The target is the bacterial leucine-responsive regulatory protein.

Target sequence: MSLNQVDRQILALIQKDASLSTAEIADKVGLSQSPCWRRISRLEQEGYIKGKVAILEPKKLGFDMLVYAHVRLSSHGRTQLAEFEELIQSYDEVTECYTMAGTMDFMLRIISKGIEGYEQFVRDKLLSLDYVQEVHSNVTMTCVKRSTSLPL

Starting nanobody (both chains are numbered sequentially): EVQLVESGGGLVKPGGSLRLSCAASGFTERIDFMAWFRQAPGKEREFVSAISRGGSTLYADSVKGRFTISRDNAKNSLYLQMNSLRAEDTAVYYCAAIVRIGFLNYKKYWGQGTLVTVSS

A model of the two together, with the target as the first chain:
Amino acid sequence: MSLNQVDRQILALIQKDASLSTAEIADKVGLSQSPCWRRISRLEQEGYIKGKVAILEPKKLGFDMLVYAHVRLSSHGRTQLAEFEELIQSYDEVTECYTMAGTMDFMLRIISKGIEGYEQFVRDKLLSLDYVQEVHSNVTMTCVKRSTSLPL
Amino acid sequence: EVQLVESGGGLVKPGGSLRLSCAASGFTERIDFMAWFRQAPGKEREFVSAISRGGSTLYADSVKGRFTISRDNAKNSLYLQMNSLRAEDTAVYYCAAIVRIGFLNYKKYWGQGTLVTVSS
């Protein structure tokens, strides 16, 4: 079913604070609890709400190195691309991986403990692969903005 | 103009030993680490061993305890001592050099390979 204005208001509230109770959401959108609960349940069932997670502070946990690495593979076969994509799923240090248009094949978002942790990951997990030809690292400095919110 | 030239390959009986060498020349940047890969007939190239400039080593499980990697930083040379050779070690062995280009950028260079045949 299509989203109406109340559904969008519910999603806007939940994406900012998933700990809000059904009662709190209902009050903010002008519903009683039972209709609000049914709408939230439908939004979950229909896949508009994919999950709920805590957002952690990386620096307090020693994860002070965030790098966007671009990787060029020396090979163009479908098997090697699929193998790389599967392998990347197993690396916890890689939080995002995108196929790229242009001269590089992938962009990886890599979080690590210090520069030594990053260098060790690149050597042991990327450059040890025969088909990885180049790794170019864009090290981030200050996080000016990072948001999970959609502009609903 | 960078070159990696492997040598020391040949025919050896099972249980025998060979020592591979790789000479690197023409590199203007320091080589961050060097590695051996191998490719058996009809198979994909696979990792064998690597050694960092500081001497830290890594070995594939299939060669641990039988192969020893070493390097001479002054000569930009890489070595692989292969002991207790088996028929499954038959392959073309490739030297690789990982060069750090600028800050945290890496590029891999390959030699042309040397053939090791382990056969009765």

Every structure and binding effect described here is a computational prediction, not a measurement.

Problem: In the nanobody's CDR3, Tyr106 rests against target Val122 and Leu127, and its backbone hydrogen-bonds to that of Val135. CDR2 Leu58 grazes target Asp124. What do Leu58Val and Tyr106Asp do?

Solution: The mutant is predicted to bind far worse than the start, and has no reliable modelled pose. Putting a charge against hydrophobic side chains is the likely cost, though Val58 may contribute.

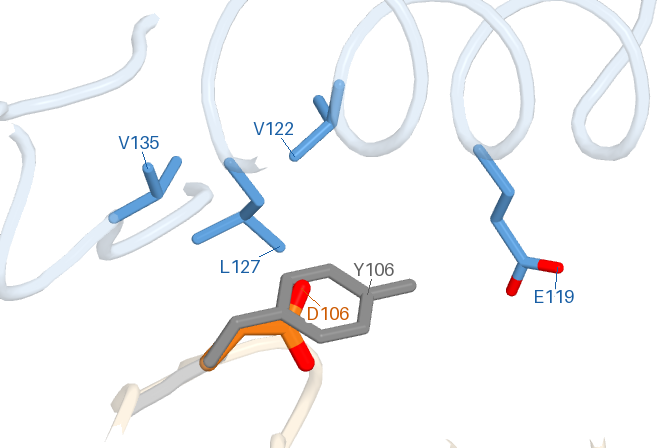
Tyr106Asp near target Val122, Leu127 and Val135, with the old side chain gray, the new one orange and target residues blue. Throughout, dashed lines are the polar contacts of just the one model drawn; only those that persist from model to model count as bonds in the text.

Problem: CDR3 Asn105 touches target His136 and hydrogen-bonds to the Ser137 backbone. How does Asn105Thr fare with Tyr106Gln?

Solution: The pair is expected to reduce affinity. Thr105 meets target Glu134 and bonds to His136 instead. Gln106 keeps its backbone bond and target Leu127 but loses Val122, while binder Phe103 and Leu104 leave target Ile115. Poorer hydrophobic cover may explain the decline.

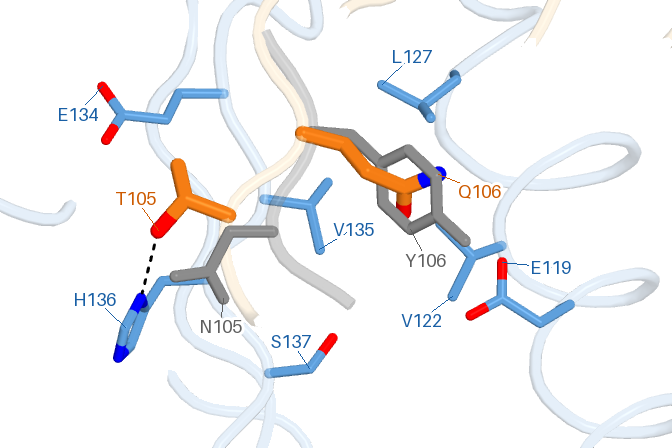
Tyr106Gln and Asn105Thr with target Val122, Leu127, Glu134 and His136.

Problem: CDR3 Arg100 forms a salt bridge with target Glu119. What follows from Arg100His with Tyr106Glu?

Solution: By the model, this mutant is far less likely to bind, and its placement is uncertain. As with aspartate, an acid at 106 probably suits the nonpolar surface badly, although the effect of His100 cannot be separated.

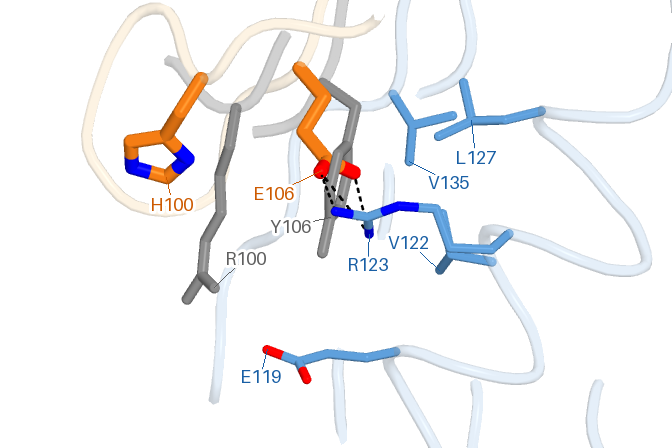
Tyr106Glu and Arg100His with target Glu119, Val122 and Leu127.

Problem: CDR3 Asn105 and Lys107 lie along a target strand, against His136 and Glu134 respectively. What about Asn105Ser with Lys107Arg?

Solution: The mutant is predicted to bind more tightly and becomes the current lead. Ser105 preserves the asparagine's contacts, and Arg107 adds a salt bridge to target Glu134, a plausible source of the gain. Binder Ile101 also reaches target His136, while Arg100 loses its bridge.

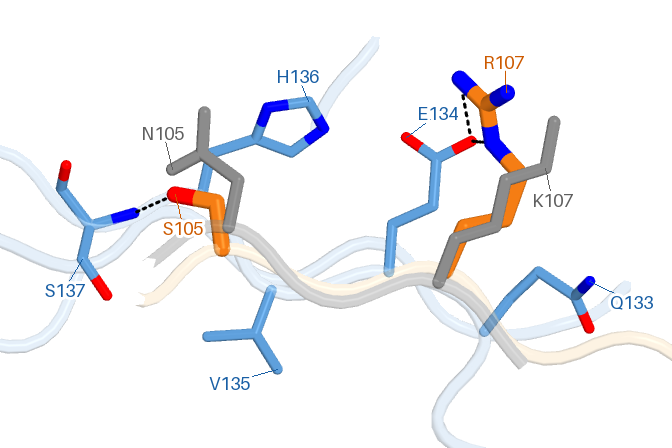
Asn105Ser and Lys107Arg with target Glu134, His136 and Ser137.

Problem: In the current lead, Leu58 sits against target Asp124, and Ile101 against target His136. Do Leu58Ile and Ile101Val matter?

Solution: Together they are computed to be unfavorable. Both new side chains only skim the target, although binder Arg100 regains its bridge. Altered branching at 58 and a shorter reach at 101 probably loosen the fit.

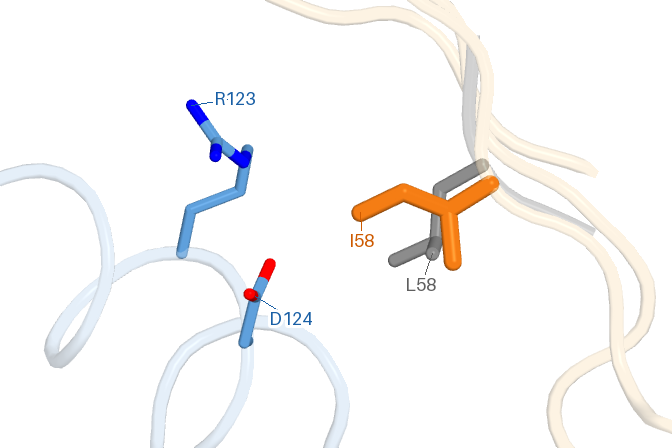
Leu58Ile with target Arg123 and Asp124.

Problem: In CDR1, Arg30 has no lasting target contact, and Phe33 leans on target Arg123. What comes of Arg30Leu and Phe33His?

Solution: These replacements are expected to enhance affinity, and both join the current lead. His33 still meets target Arg123 and Leu30 has no regular partner, so the contacts leave the gain unexplained.

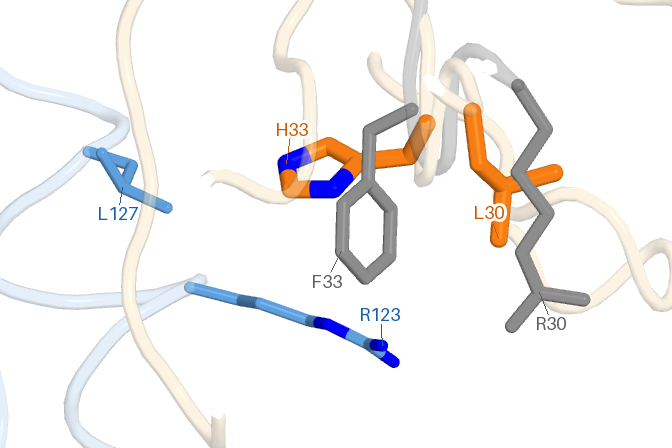
Phe33His and Arg30Leu with target Arg123 and Leu127.

Problem: CDR1 Asp32 forms a salt bridge with target Arg123. CDR3 Leu104 nestles among Ile115, Tyr118 and Glu119 on a target helix. How do Asp32Gly and Leu104Ile fare?

Solution: The mutant is predicted to bind far more weakly. Ile104 keeps the same partners, but the bridge disappears and binder Leu58 leaves target Asp124. Glycine may loosen CDR1, or isoleucine may fit less well.

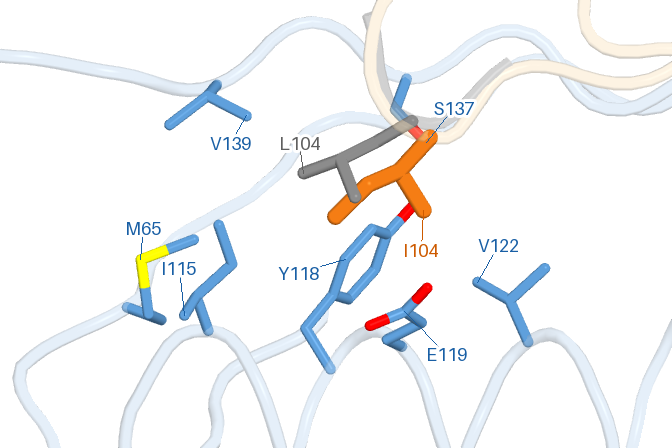
Leu104Ile with target Ile115, Tyr118 and Glu119.

Problem: Binder Leu104 faces that helix, while Ser105 touches target His136. What happens with Leu104Ser and Ser105Asn?

Solution: The combination is computed to be strongly unfavorable. Ser104 hydrogen-bonds to target Glu119 and binder Arg100 recovers its bridge, but leucine's nonpolar contacts vanish. Since Asn105 retains its position's contacts, the loss at 104 is the likelier cause.

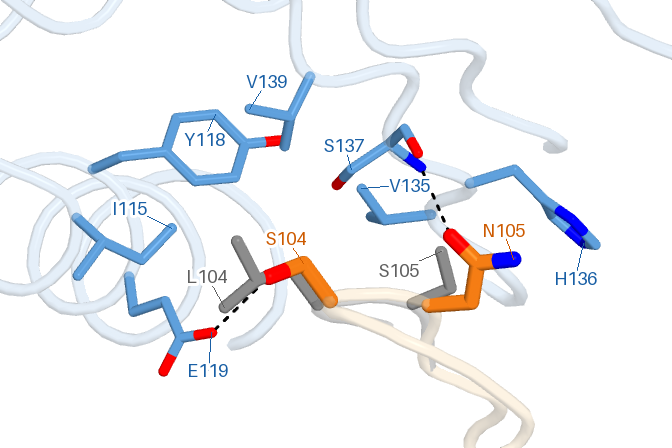
Leu104Ser and Ser105Asn with target Ile115, Tyr118, Glu119 and His136.

Problem: With binder Leu58 on target Asp124 and Leu104 on the helix, what do Leu58Ile and Leu104Phe bring?

Solution: The mutant is predicted to bind worse. Phe104 holds leucine's partners, yet binder Phe103 loses target Ile115, and Ile58 only brushes target Asp124. The larger ring may crowd its neighbor, or the looser contact at 58 may be responsible.

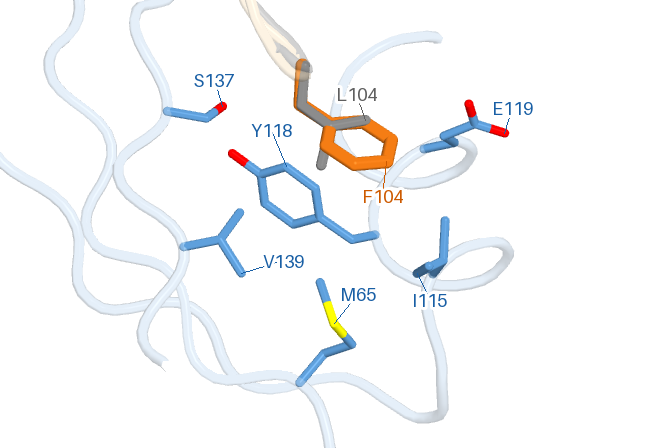
Leu104Phe with target Ile115, Tyr118 and Glu119.

Problem: Binder Asp32 pairs with target Arg123, which CDR2 Ser52 scarcely reaches. CDR3 Phe103 covers target Ile115 and Val139. What is the effect of Asp32His, Ser52Thr and Phe103Tyr?

Solution: Predicted binding is about the same, so the current lead stays. His32 gives up the bridge, Thr52 settles against target Arg123, and Tyr103 keeps only target Val139. Gains and losses may cancel.

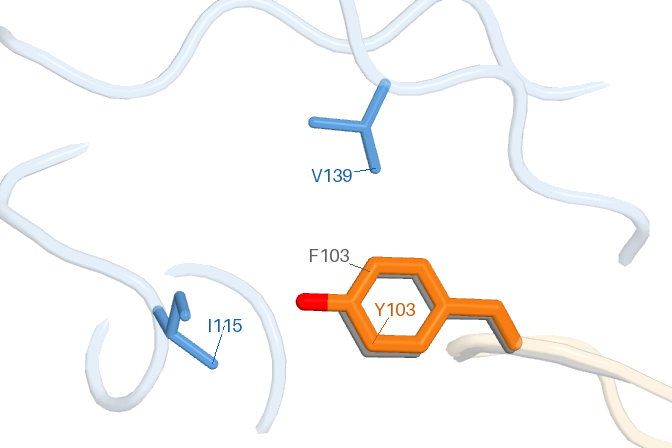
Phe103Tyr with target Ile115 and Val139.

Problem: Unlike the salt-bridged Asp32, CDR3 Val99 and Arg100 have no persistent target partner in the current lead. How do Asp32His, Val99Leu and Arg100Leu perform?

Solution: Little change in affinity is expected, and none is kept. His32 grazes target Glu119, and neither leucine engages. Binder Phe103 loses target Ile115, and Arg107 nears the like-charged target Arg72. The bridge from position 32 appears dispensable.

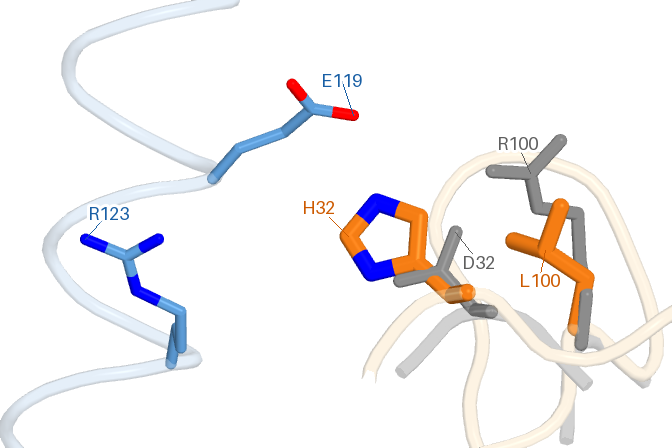
Asp32His and Arg100Leu with target Glu119 and Arg123.

Problem: Binder Phe103 covers target Ile115 and Val139, while Tyr106 covers target Val122 and Leu127. What results from Phe103His and Tyr106Leu?

Solution: This mutant is much less likely to bind, by the model. His103 disengages, and Leu106 keeps only its backbone bond. Binder Leu104 shifts from the helix toward target Ser137 and Val139, suggesting that one or both original rings help seat the loop.

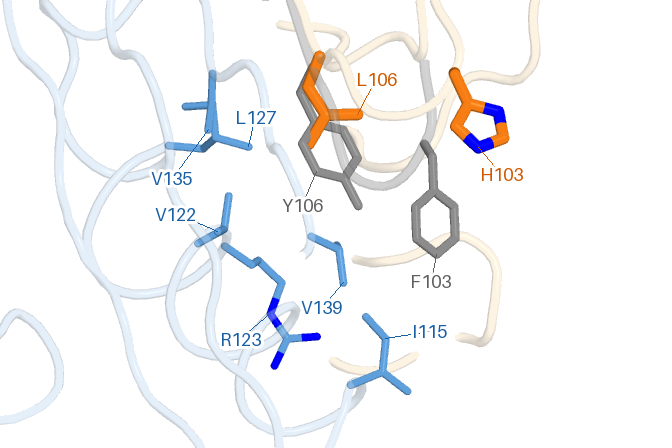
Tyr106Leu and Phe103His with target Ile115, Val122, Leu127 and Val139.

Problem: Target Arg123 pairs with binder Asp32 and lightly touches Ser52. What do Asp32His and Ser52Thr do by themselves?

Solution: They are computed to be roughly neutral, and the current lead stands. Closer contact between Thr52 and target Arg123 may offset the lost bridge. Binder Phe103 also slips off target Ile115.

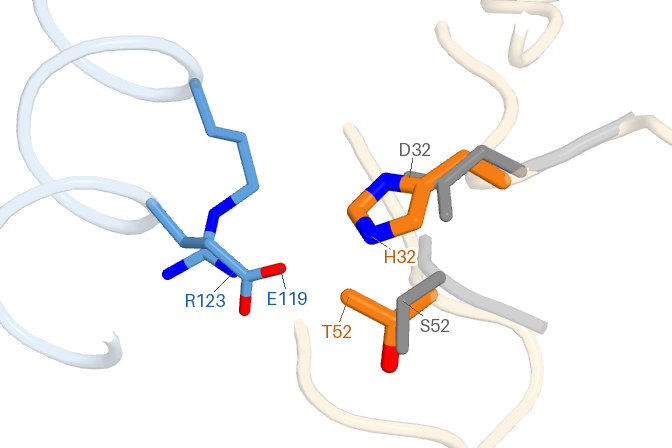
Ser52Thr and Asp32His with target Glu119 and Arg123.

Problem: Binder His33 rests on target Arg123, and Arg107 bridges to target Glu134. What about His33Arg with Arg107Lys?

Solution: Weaker binding is predicted. Lys107 still touches target Glu134 but loses the bridge and lies near target Arg72, while Arg33 stays against target Arg123. Both replacements plausibly worsen the match of charges.

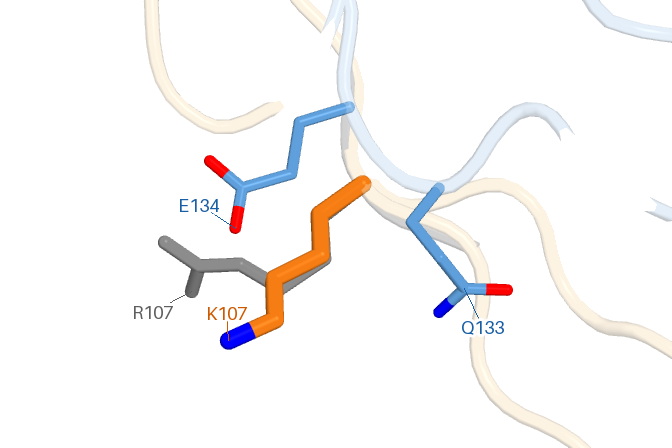
Arg107Lys with target Gln133 and Glu134.

Problem: Binder Phe103 and Leu104 share target Ile115, and Leu104 also meets target Glu119. How do Phe103Val and Leu104Asp fare?

Solution: They are expected to reduce affinity sharply. Val103 merely brushes target Ser137. Asp104 keeps its backbone bond but trades the helix contacts for a negative charge beside target Glu119, probably adding repulsion to lost burial.

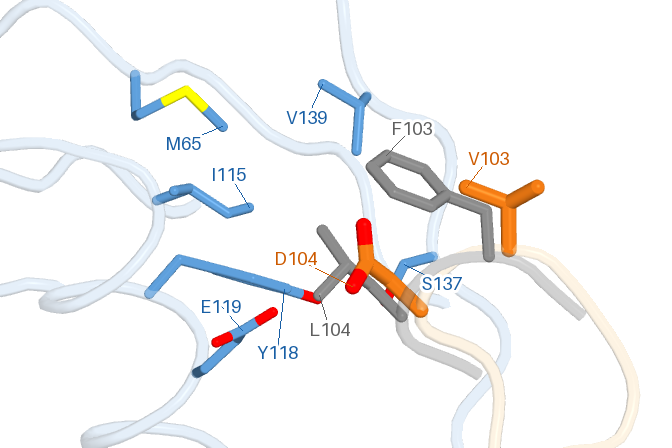
Leu104Asp and Phe103Val with target Ile115, Glu119 and Ser137.

Problem: Binder Ser52 skims target Arg123, Arg100 has no stable partner, and Ser105 contacts target His136 and Ser137. What follows from Ser52Thr, Arg100Leu and Ser105Asn?

Solution: The mutant is predicted to bind better and becomes the current lead. Thr52 presses against target Arg123, Leu100 stays free, and Asn105 keeps serine's contacts. Binder His33 gains target Leu127 and Leu104 adds a bond to the target Ser137 backbone, although Phe103 loses target Val139. Each replacement has appeared in a mutant that brings no gain, so the benefit may depend on context.

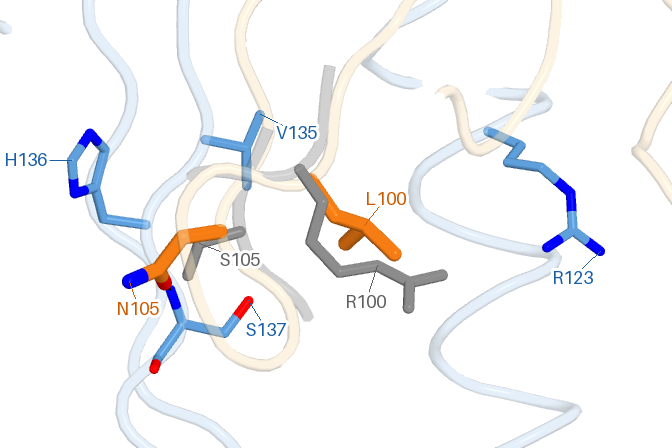
Ser105Asn and Arg100Leu with target Arg123, His136 and Ser137.

This mutant is the best of the series and is predicted to bind far better than the start, with a confidently modelled interface. It carries Arg30Leu, Phe33His, Ser52Thr, Arg100Leu and Lys107Arg.

Final sequence: EVQLVESGGGLVKPGGSLRLSCAASGFTELIDHMAWFRQAPGKEREFVSAITRGGSTLYADSVKGRFTISRDNAKNSLYLQMNSLRAEDTAVYYCAAIVLIGFLNYRKYWGQGTLVTVSS

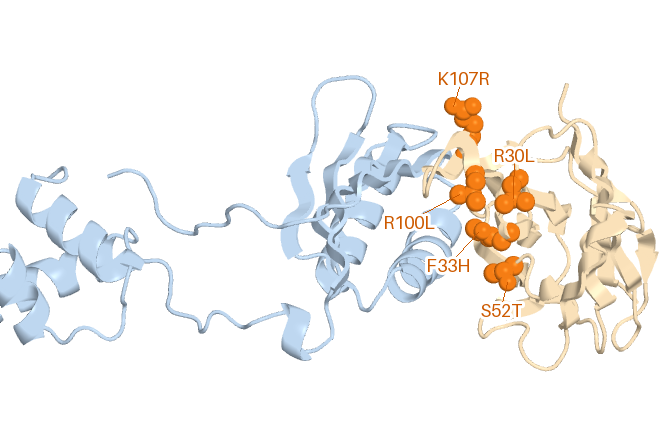
The final complex, with the target pale blue, the binder pale orange and side chains that differ from the start as orange spheres.

The predictions favor a CDR3 that hydrogen-bonds along the target strand from Gln133 to Ser137 while covering the adjacent helical surface. That means leucine at binder position 104, tyrosine at 106 and a large aromatic ring at 103. Asparagine or serine serves at 105, and arginine at 107 pairs with target Glu134. Binder Lys108 adds hydrogen bonds, and framework Phe37, Arg45 and Trp110 meet target Asp130, though none of these is varied.

Around target Arg123 and Asp124, the favored binder has His33, Thr52 and Leu58, each judged only alongside other replacements. The predictions disfavor mutants with acids at 104 or 106, small polar residues in place of the hydrophobic anchors, glycine at 32 or arginine at 33. Even swaps among hydrophobic residues often accompany weaker predicted binding, so shape appears to matter as well as chemistry.